# Designing a minibinder against a Haemophilus Abi-like protein

The target is an Abi-like protein from Haemophilus, with this sequence: MLSATQFLILEKALSKERLSTYKNYVKNKTSESINDNIVALYEWNSEIAGYFLELCNIYEVSLRNAIYRSIDAYDHYGIRQKQILRQSPKLREKVEELGRNATDGKIISSLHFHFWEGFLKKFFFWNPRKPHNMPLLYAYRIISFENSNKDKDILFIIKVTKNLRVNIRNRICHHDPIFNKDLKKILKQVMWVFSKIDYDLYLVINNLYSNKIINLLNKKPI

The starting minibinder has this sequence: MSLLAKILNSEDISLDGSADYLAQMIRRENLDASEVKEVIGDMLSIQSDDDDSVKKVMSSLSDDDFKKIVKAGNAGSDALLDFLKSIN

In silico complex, binder last:
Amino acid sequence: MLSATQFLILEKALSKERLSTYKNYVKNKTSESINDNIVALYEWNSEIAGYFLELCNIYEVSLRNAIYRSIDAYDHYGIRQKQILRQSPKLREKVEELGRNATDGKIISSLHFHFWEGFLKKFFFWNPRKPHNMPLLYAYRIISFENSNKDKDILFIIKVTKNLRVNIRNRICHHDPIFNKDLKKILKQVMWVFSKIDYDLYLVINNLYSNKIINLLNKKPI
Amino acid sequence: MSLLAKILNSEDISLDGSADYLAQMIRRENLDASEVKEVIGDMLSIQSDDDDSVKKVMSSLSDDDFKKIVKAGNAGSDALLDFLKSIN
């Protein structure tokens, strides 16, 4: 249990504004031990955010690599000569930014979460009135869905990717709480995506992380 | 233009592209109205970061609207595009 003085020291350091989301949540749940519950929830949020950030990092790299393997299997030229360069202004801009000496690996690893999400959206929704958008959709279908080839699975992967970026990764990076998100649902969705894009990785992540995260989710203080 | 059509028409994915994708999926996967409802919810979610607007659009669509979307999608991309432009 924290003293009133210890709580005021923490509140000053963290700001009243940053703690307001925690305080409002605790007050809606109980009238007793408000300050102790605020601190417990803050500590719990920090711990669960650590696990979800690890998942976000693995997810981002795994998805990027799965997408690029699909592209590379379809079009064997180096990245500067690939057809996708003509169809992705953001990729062209990145190539120009990094300069002619940057390796393909450097270029690919410099493209972040939001780029690969947008890439899937743009090339998944092929438009015959704009034929330059088409070729990459088929590469993803062949490689990304060894367990399922349904178009609604690809759409759901895009949805999970966006949800993970907006509601988890961006919030953690901005020091915003995630305790108010449906973290059990998000974990289930993330693990499902791993199972679709890299089943061997899914087995490893499930073995290393799933029970730890589920146990911590069950220990949410309020 | 309806809020549905506005959200389905983004910088990354035009309304035409959304209609083409949805019509192809309805026909290729033989989707019923319940499945189309899920797909449209997912499409709105990926096109907008404003979850409240997505929820508002989904709550404004009746079961009959989704049946009409299935019918239009089976008729083809242009029929579906016209319906999406005309809906509330």

All structures and binding outcomes described here are computed rather than measured, so however reasonable they seem, they remain predictions.

1. What happens when D12R reverses a charge in one of the binder's loops? By the model, the variant is far less likely to bind than the starting design. Binder Asp12 forms a salt bridge with the target's Lys121, and arginine would replace that attraction with two neighboring positive charges. Repulsion is a plausible cause, although the variant has no reliably predicted placement in which to check it. The starting design remains the running best.

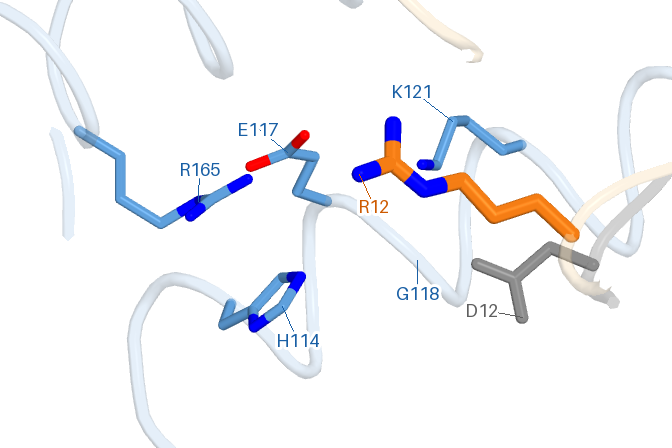
D12R is laid onto the earlier design's pose, with the old side chain gray, the new one orange, and target residues His114, Glu117, Gly118, Lys121 and Arg165 blue. In every panel, a dashed line is a polar contact in that particular model; only those that persist from model to model count as bonds in the text.

2. How does I13M fare at the neighboring loop position? It is computed to be favorable and becomes the running best. Binder Ile13 rests against target Lys121 and Phe125, whereas the more flexible methionine keeps only Phe125. Elsewhere, binder Asp20 gains a salt bridge to target Arg129, and binder Glu29 gains a hydrogen bond to the backbone of target Lys152. Other links disappear, including salt bridges to target Lys162 and Arg165, so the contacts offer no single reason for the gain.

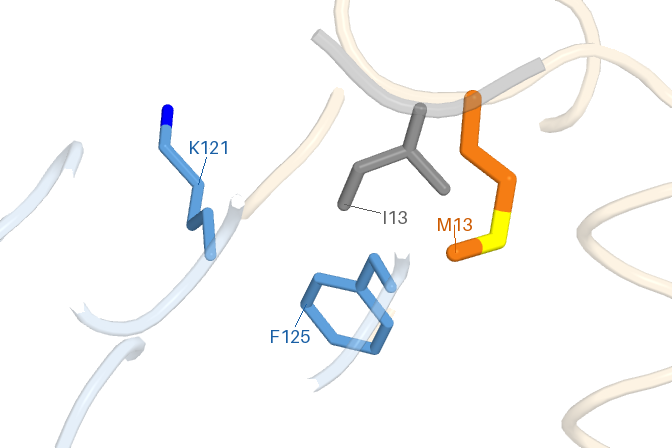
I13M is shown with target Lys121 and Phe125.

3. What does R28Y+D51K do, changing helices 2 and 4 together? The pair is expected to hurt severely and is dropped. In the running best, binder Arg28 forms a salt bridge with target Asp151, while binder Asp51 only grazes target Asn167. Tyrosine cannot supply that bridge, and the added lysine may be unwelcome near a lysine-rich surface. The variant yields no dependable bound structure, and neither mutation can be blamed alone.

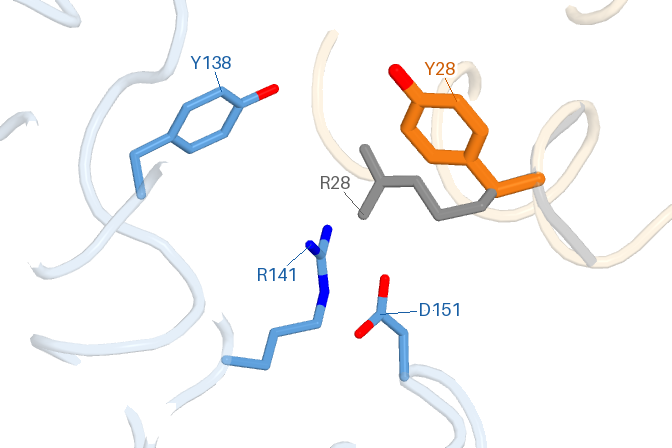
R28Y is laid onto the earlier design's pose beside target Tyr138, Arg141 and Asp151.

4. Does D20E+Q47V, in helices 2 and 3, change the outlook? The variant is about as likely to bind as the running best, by the model, and is not kept. The longer acid at binder position 20 gives up the salt bridge to target Arg129 and lies against target Pro128. At binder position 47, valine meets target Phe125, where glutamine only brushed target Lys162. New nonpolar contact may offset the lost charge pair.

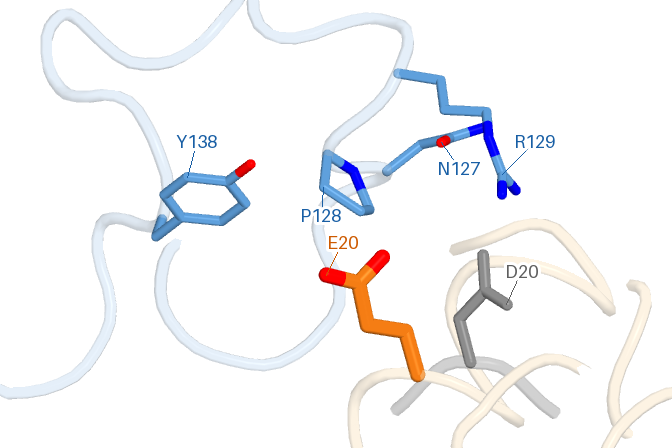
D20E appears with target Asn127, Pro128, Arg129 and Tyr138.

5. What comes of Q24I, which puts a hydrophobic side chain on helix 2? It is computed to be roughly neutral, so Gln24 stays. This binder glutamine makes only glancing contact with target Pro128, and isoleucine finds no lasting partner on the target. A hydrophobic group generally pays off when it is buried, and this one seems to have little within reach.

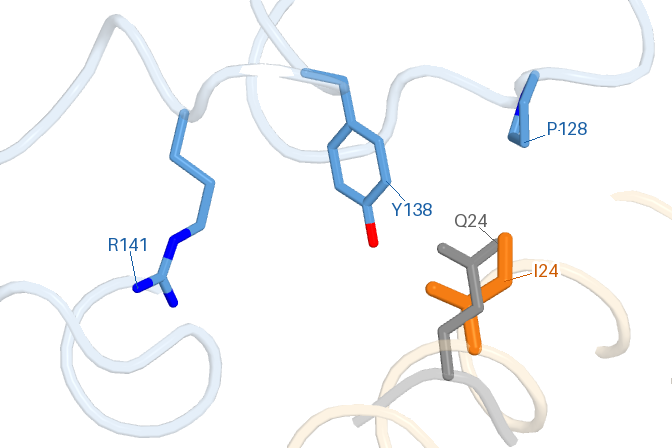
Q24I is drawn with target Pro128, Tyr138 and Arg141.

6. How does the design respond to D20Y, an acid replaced by an aromatic ring in helix 2? This mutation is expected to help, and it is carried forward. Binder Asp20 pairs with target Arg129, while tyrosine settles against Trp126 and Pro128 in the same target loop. Binder Ser14 also gains a hydrogen bond to target Asn127, and binder Asp16 comes against target Arg129. Glutamate reached the same proline in trial 4 with no net benefit, which suggests that the ring's broad face suits this loop better.

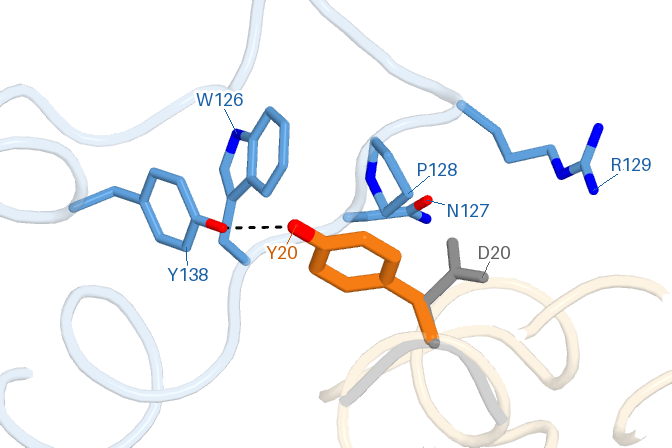
D20Y is shown among target Trp126, Asn127, Pro128, Arg129 and Tyr138.

7. What is the effect of G17D+Y21T, both in helix 2? The model makes this variant more likely to bind, and both mutations join the running best. Binder Gly17 only skims the target loop, whereas aspartate forms a salt bridge with target Lys130. At binder position 21, threonine keeps tyrosine's contacts with target Phe124 and Phe125 but loses its hydrogen bond to the Phe124 backbone. Binder Tyr20 gains contact with target Asn127, while binder Ser14 and Asp16 lose their links to the loop. The new charge pair may drive the gain, but the trial does not separate the two mutations.

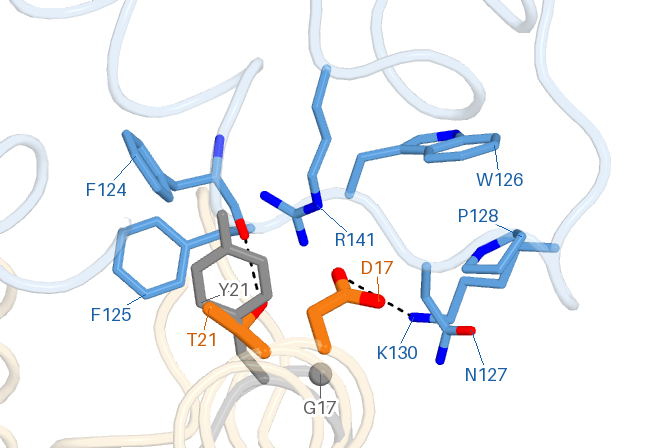
G17D+Y21T appears with target Phe124, Phe125, Trp126, Asn127, Pro128, Lys130 and Arg141.

8. Does R28W+E29Q, which removes two adjacent charges from helix 2, help or hurt? It is expected to hurt, and the running best stands. Binder Arg28 has a salt bridge to target Asp151, but tryptophan holds no consistent contact. Binder Glu29 hydrogen-bonds to the backbone of target Asp151 and Lys152, while glutamine retains only a contact with target Lys150. Either loss could account for the result.

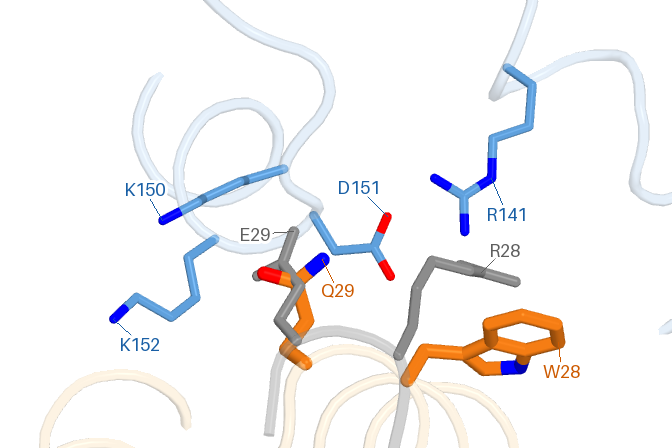
R28W+E29Q is drawn with target Arg141, Lys150, Asp151 and Lys152.

9. What if D42F places an aromatic ring on helix 3? The change is computed to be unfavorable and is set aside. Binder Asp42 lies against target Leu155 and Lys159 and forms a salt bridge with the lysine. Phenylalanine touches both, and target Lys152 and Phe156 as well, but cannot make the bridge. Target Lys152 also loses its links to binder Glu29 and Glu35 and pairs with binder Glu38. The ring's bulk may disturb this polar network, costing more than the added contact returns.

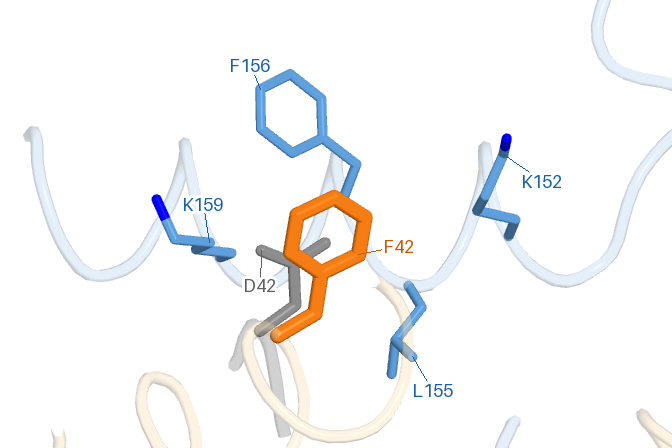
D42F is shown with target Lys152, Leu155, Phe156 and Lys159.

10. How does E29I, a single hydrophobic substitution in helix 2, turn out? It leaves the design less likely to bind, by the model, so Glu29 is retained. The binder's glutamate sits near target Asp151, and removing a like charge might look useful. Yet it also hydrogen-bonds to the target backbone at Asp151 and Lys152. Isoleucine merely leans on that lysine, and the lost bonds probably outweigh any relief from repulsion.

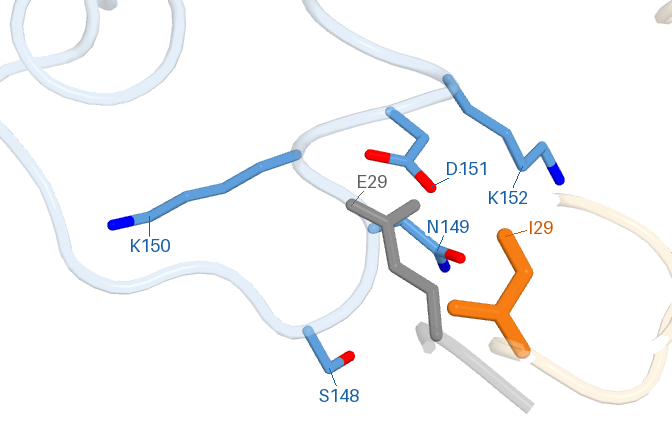
E29I appears beside target Ser148, Asn149, Lys150, Asp151 and Lys152.

11. What follows from M25Q, which puts a polar side chain of similar length on helix 2? It is computed to be strongly unfavorable and is discarded. Binder Met25 nestles against target Asp151, Lys152 and Leu155. Glutamine touches target Phe124 and Asp151 but leaves the other two, and binder Glu29 loses its hydrogen bond to the backbone of target Lys152. Methionine likely fills a nonpolar space between the leucine and the lysine's carbon chain, where an amide would shed water for little in return.

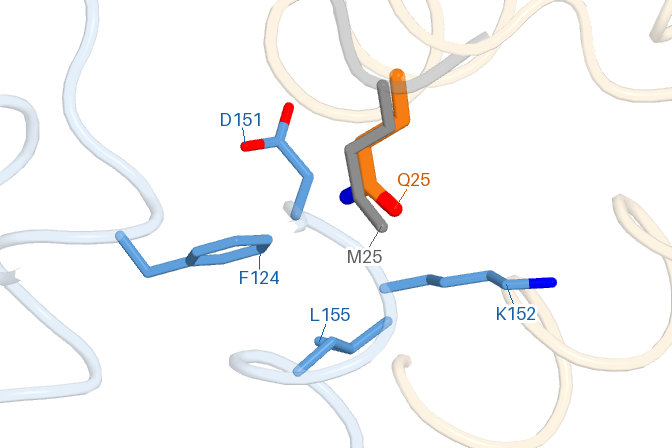
M25Q is drawn with target Phe124, Asp151, Lys152 and Leu155.

12. Where does S45W+D49Y lead, with rings added to helix 3 and the loop after it? By the model, this design is less likely to bind, and neither mutation is kept. Binder Ser45 touches target Lys159 and hydrogen-bonds through its own backbone to target Lys162. Tryptophan spreads over both lysines and target Asn163, but that bond is gone. At binder position 49, tyrosine reduces a salt bridge with target Lys162 to a faint touch. This lysine seems to prefer polar partners, though each mutation's share is unknown.

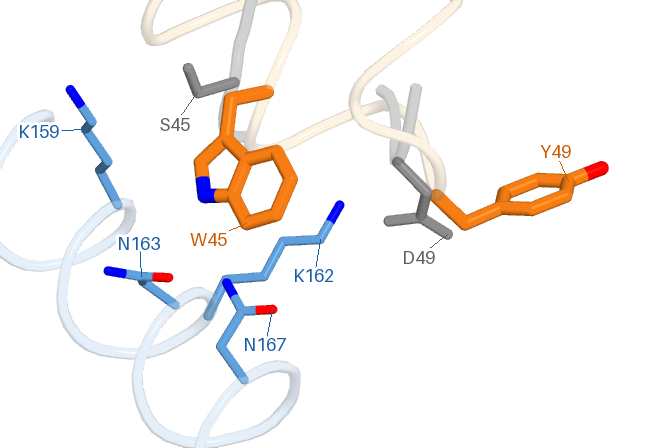
S45W+D49Y is shown with target Lys159, Lys162, Asn163 and Asn167.

13. What about R28K+D42A, with smaller side chains in helices 2 and 3? The pair is expected to make little difference, and the running best is unchanged. Lysine at binder position 28 preserves arginine's salt bridge to target Asp151, despite lying near the positive target Arg141. Alanine at binder position 42 loses the bridge to target Lys159 but touches target Leu155 and Phe156. Unless the mutations offset each other, that bridge is dispensable, which points toward bulk as the problem in trial 9.

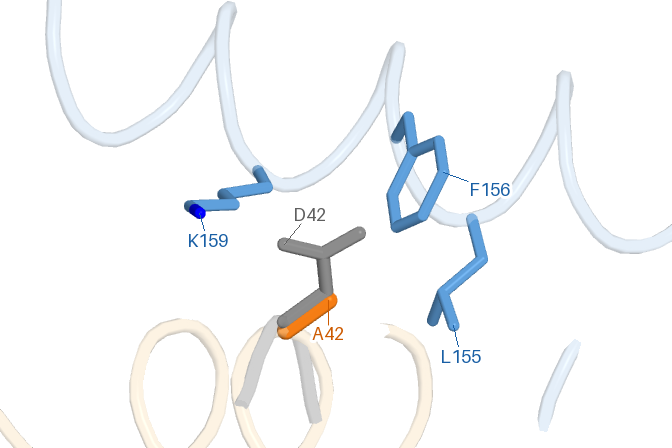
D42A appears with target Leu155, Phe156 and Lys159.

14. How does helix 2 take to E29Y, a ring with a hydroxyl group? The mutation is computed to be unfavorable and is not adopted. Tyrosine lies against target Asn149 and Asp151 without reproducing glutamate's hydrogen bonds to the target backbone. Binder Met25 and Val39 also lose contact with target Leu155. Glutamine, isoleucine and tyrosine all forfeit those bonds in poorer variants, strengthening the inference that the bonds matter.

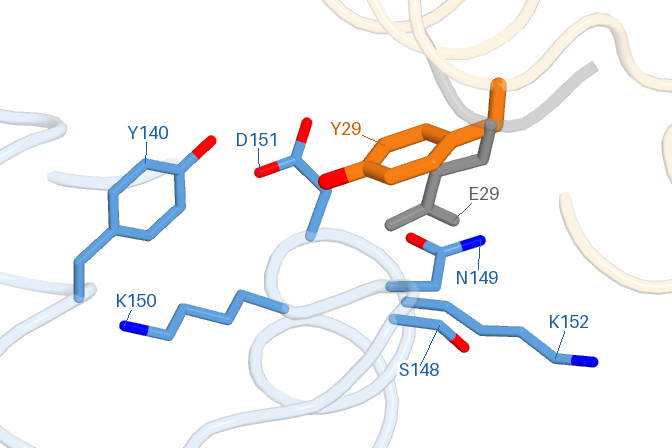
E29Y is drawn with target Tyr140, Ser148, Asn149, Lys150, Asp151 and Lys152.

15. What does D78L do by removing a charge from helix 6? The model finds binding about equally likely, so Asp78 stays. This binder aspartate forms a salt bridge with target Arg129, which leucine scarcely reaches. The bridge appears to contribute little, perhaps because water competes well for charges on a target loop.

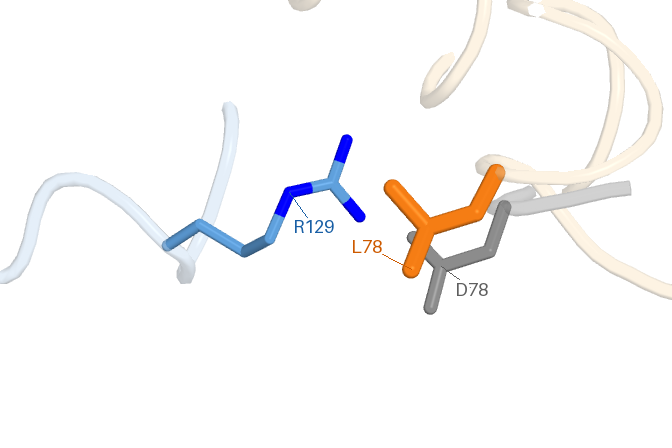
D78L is shown beside target Arg129.

16. What happens when M13I returns this loop position to its starting residue? It is expected to help, and the variant becomes the running best. Both binder side chains rest against target Phe125, so the contacts do not explain the difference. The opposite mutation was favored in trial 2, before binder positions 17, 20 and 21 changed. The preference may depend on those neighbors, or it may partly reflect variability in the predictions.

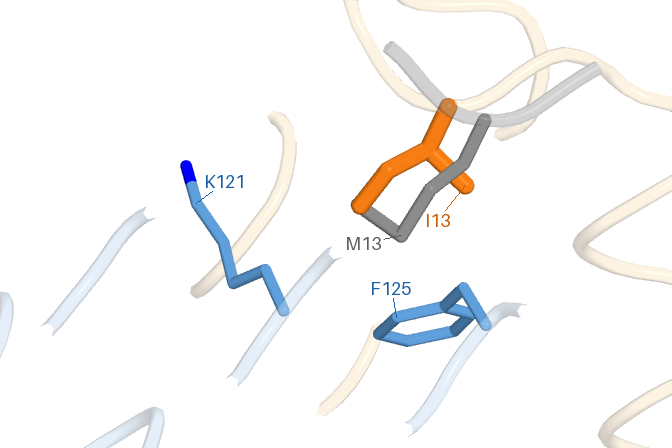
M13I appears with target Lys121 and Phe125.

The best design overall comes from trial 16. It differs from the start by G17D+D20Y+Y21T and is far more likely to bind, by the model, with a confidently predicted interface.

Its sequence is: MSLLAKILNSEDISLDDSAYTLAQMIRRENLDASEVKEVIGDMLSIQSDDDDSVKKVMSSLSDDDFKKIVKAGNAGSDALLDFLKSIN

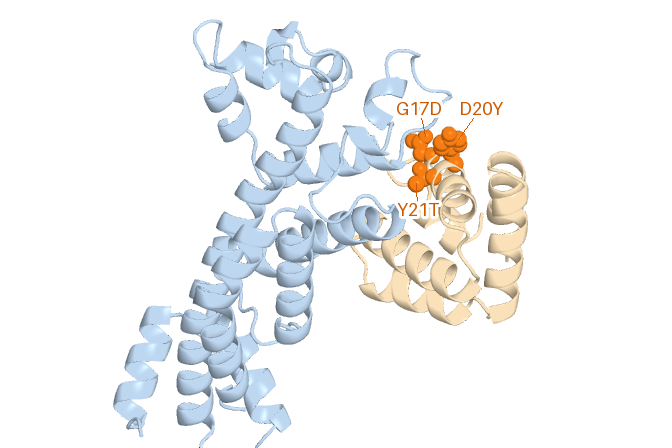
The whole final complex shows the target in pale blue and the binder in pale orange, with the side chains that differ from the start as orange spheres.

For this target, the predictions favor a nonpolar center surrounded by well-placed polar groups. Binder Ile13, Thr21, Met25, Val39, Met43 and Ile46 together cover target Phe124, Phe125, Leu155 and Ile158. Position 25 shows the clearest need for a hydrophobic side chain, while position 13 takes isoleucine or methionine, with isoleucine preferred in the final setting. The roles of positions 39, 43 and 46 rest on contacts alone. Facing the target loop from Trp126 to Lys130, the predictions favor tyrosine at binder position 20, along with the combination of Asp17 and Thr21.

Around that center, they favor an acid at binder position 12 for target Lys121, and glutamate at position 29 for the target backbone near Asp151. Paired mutations suggest, less firmly, keeping a positive residue at binder position 28 for target Asp151, and small polar residues at positions 45 and 49 for target Lys162. Binder positions 24 and 78 tolerate the substitutions tried, and position 42 appears to accept aspartate or alanine.

The changes to avoid in the binder are a positive charge at position 12, a polar amide at 25, and large rings or hydrophobic groups that displace the polar links around 28, 29, 42, 45 and 49. On this lysine-rich surface, touching more of the target does not by itself improve predicted binding.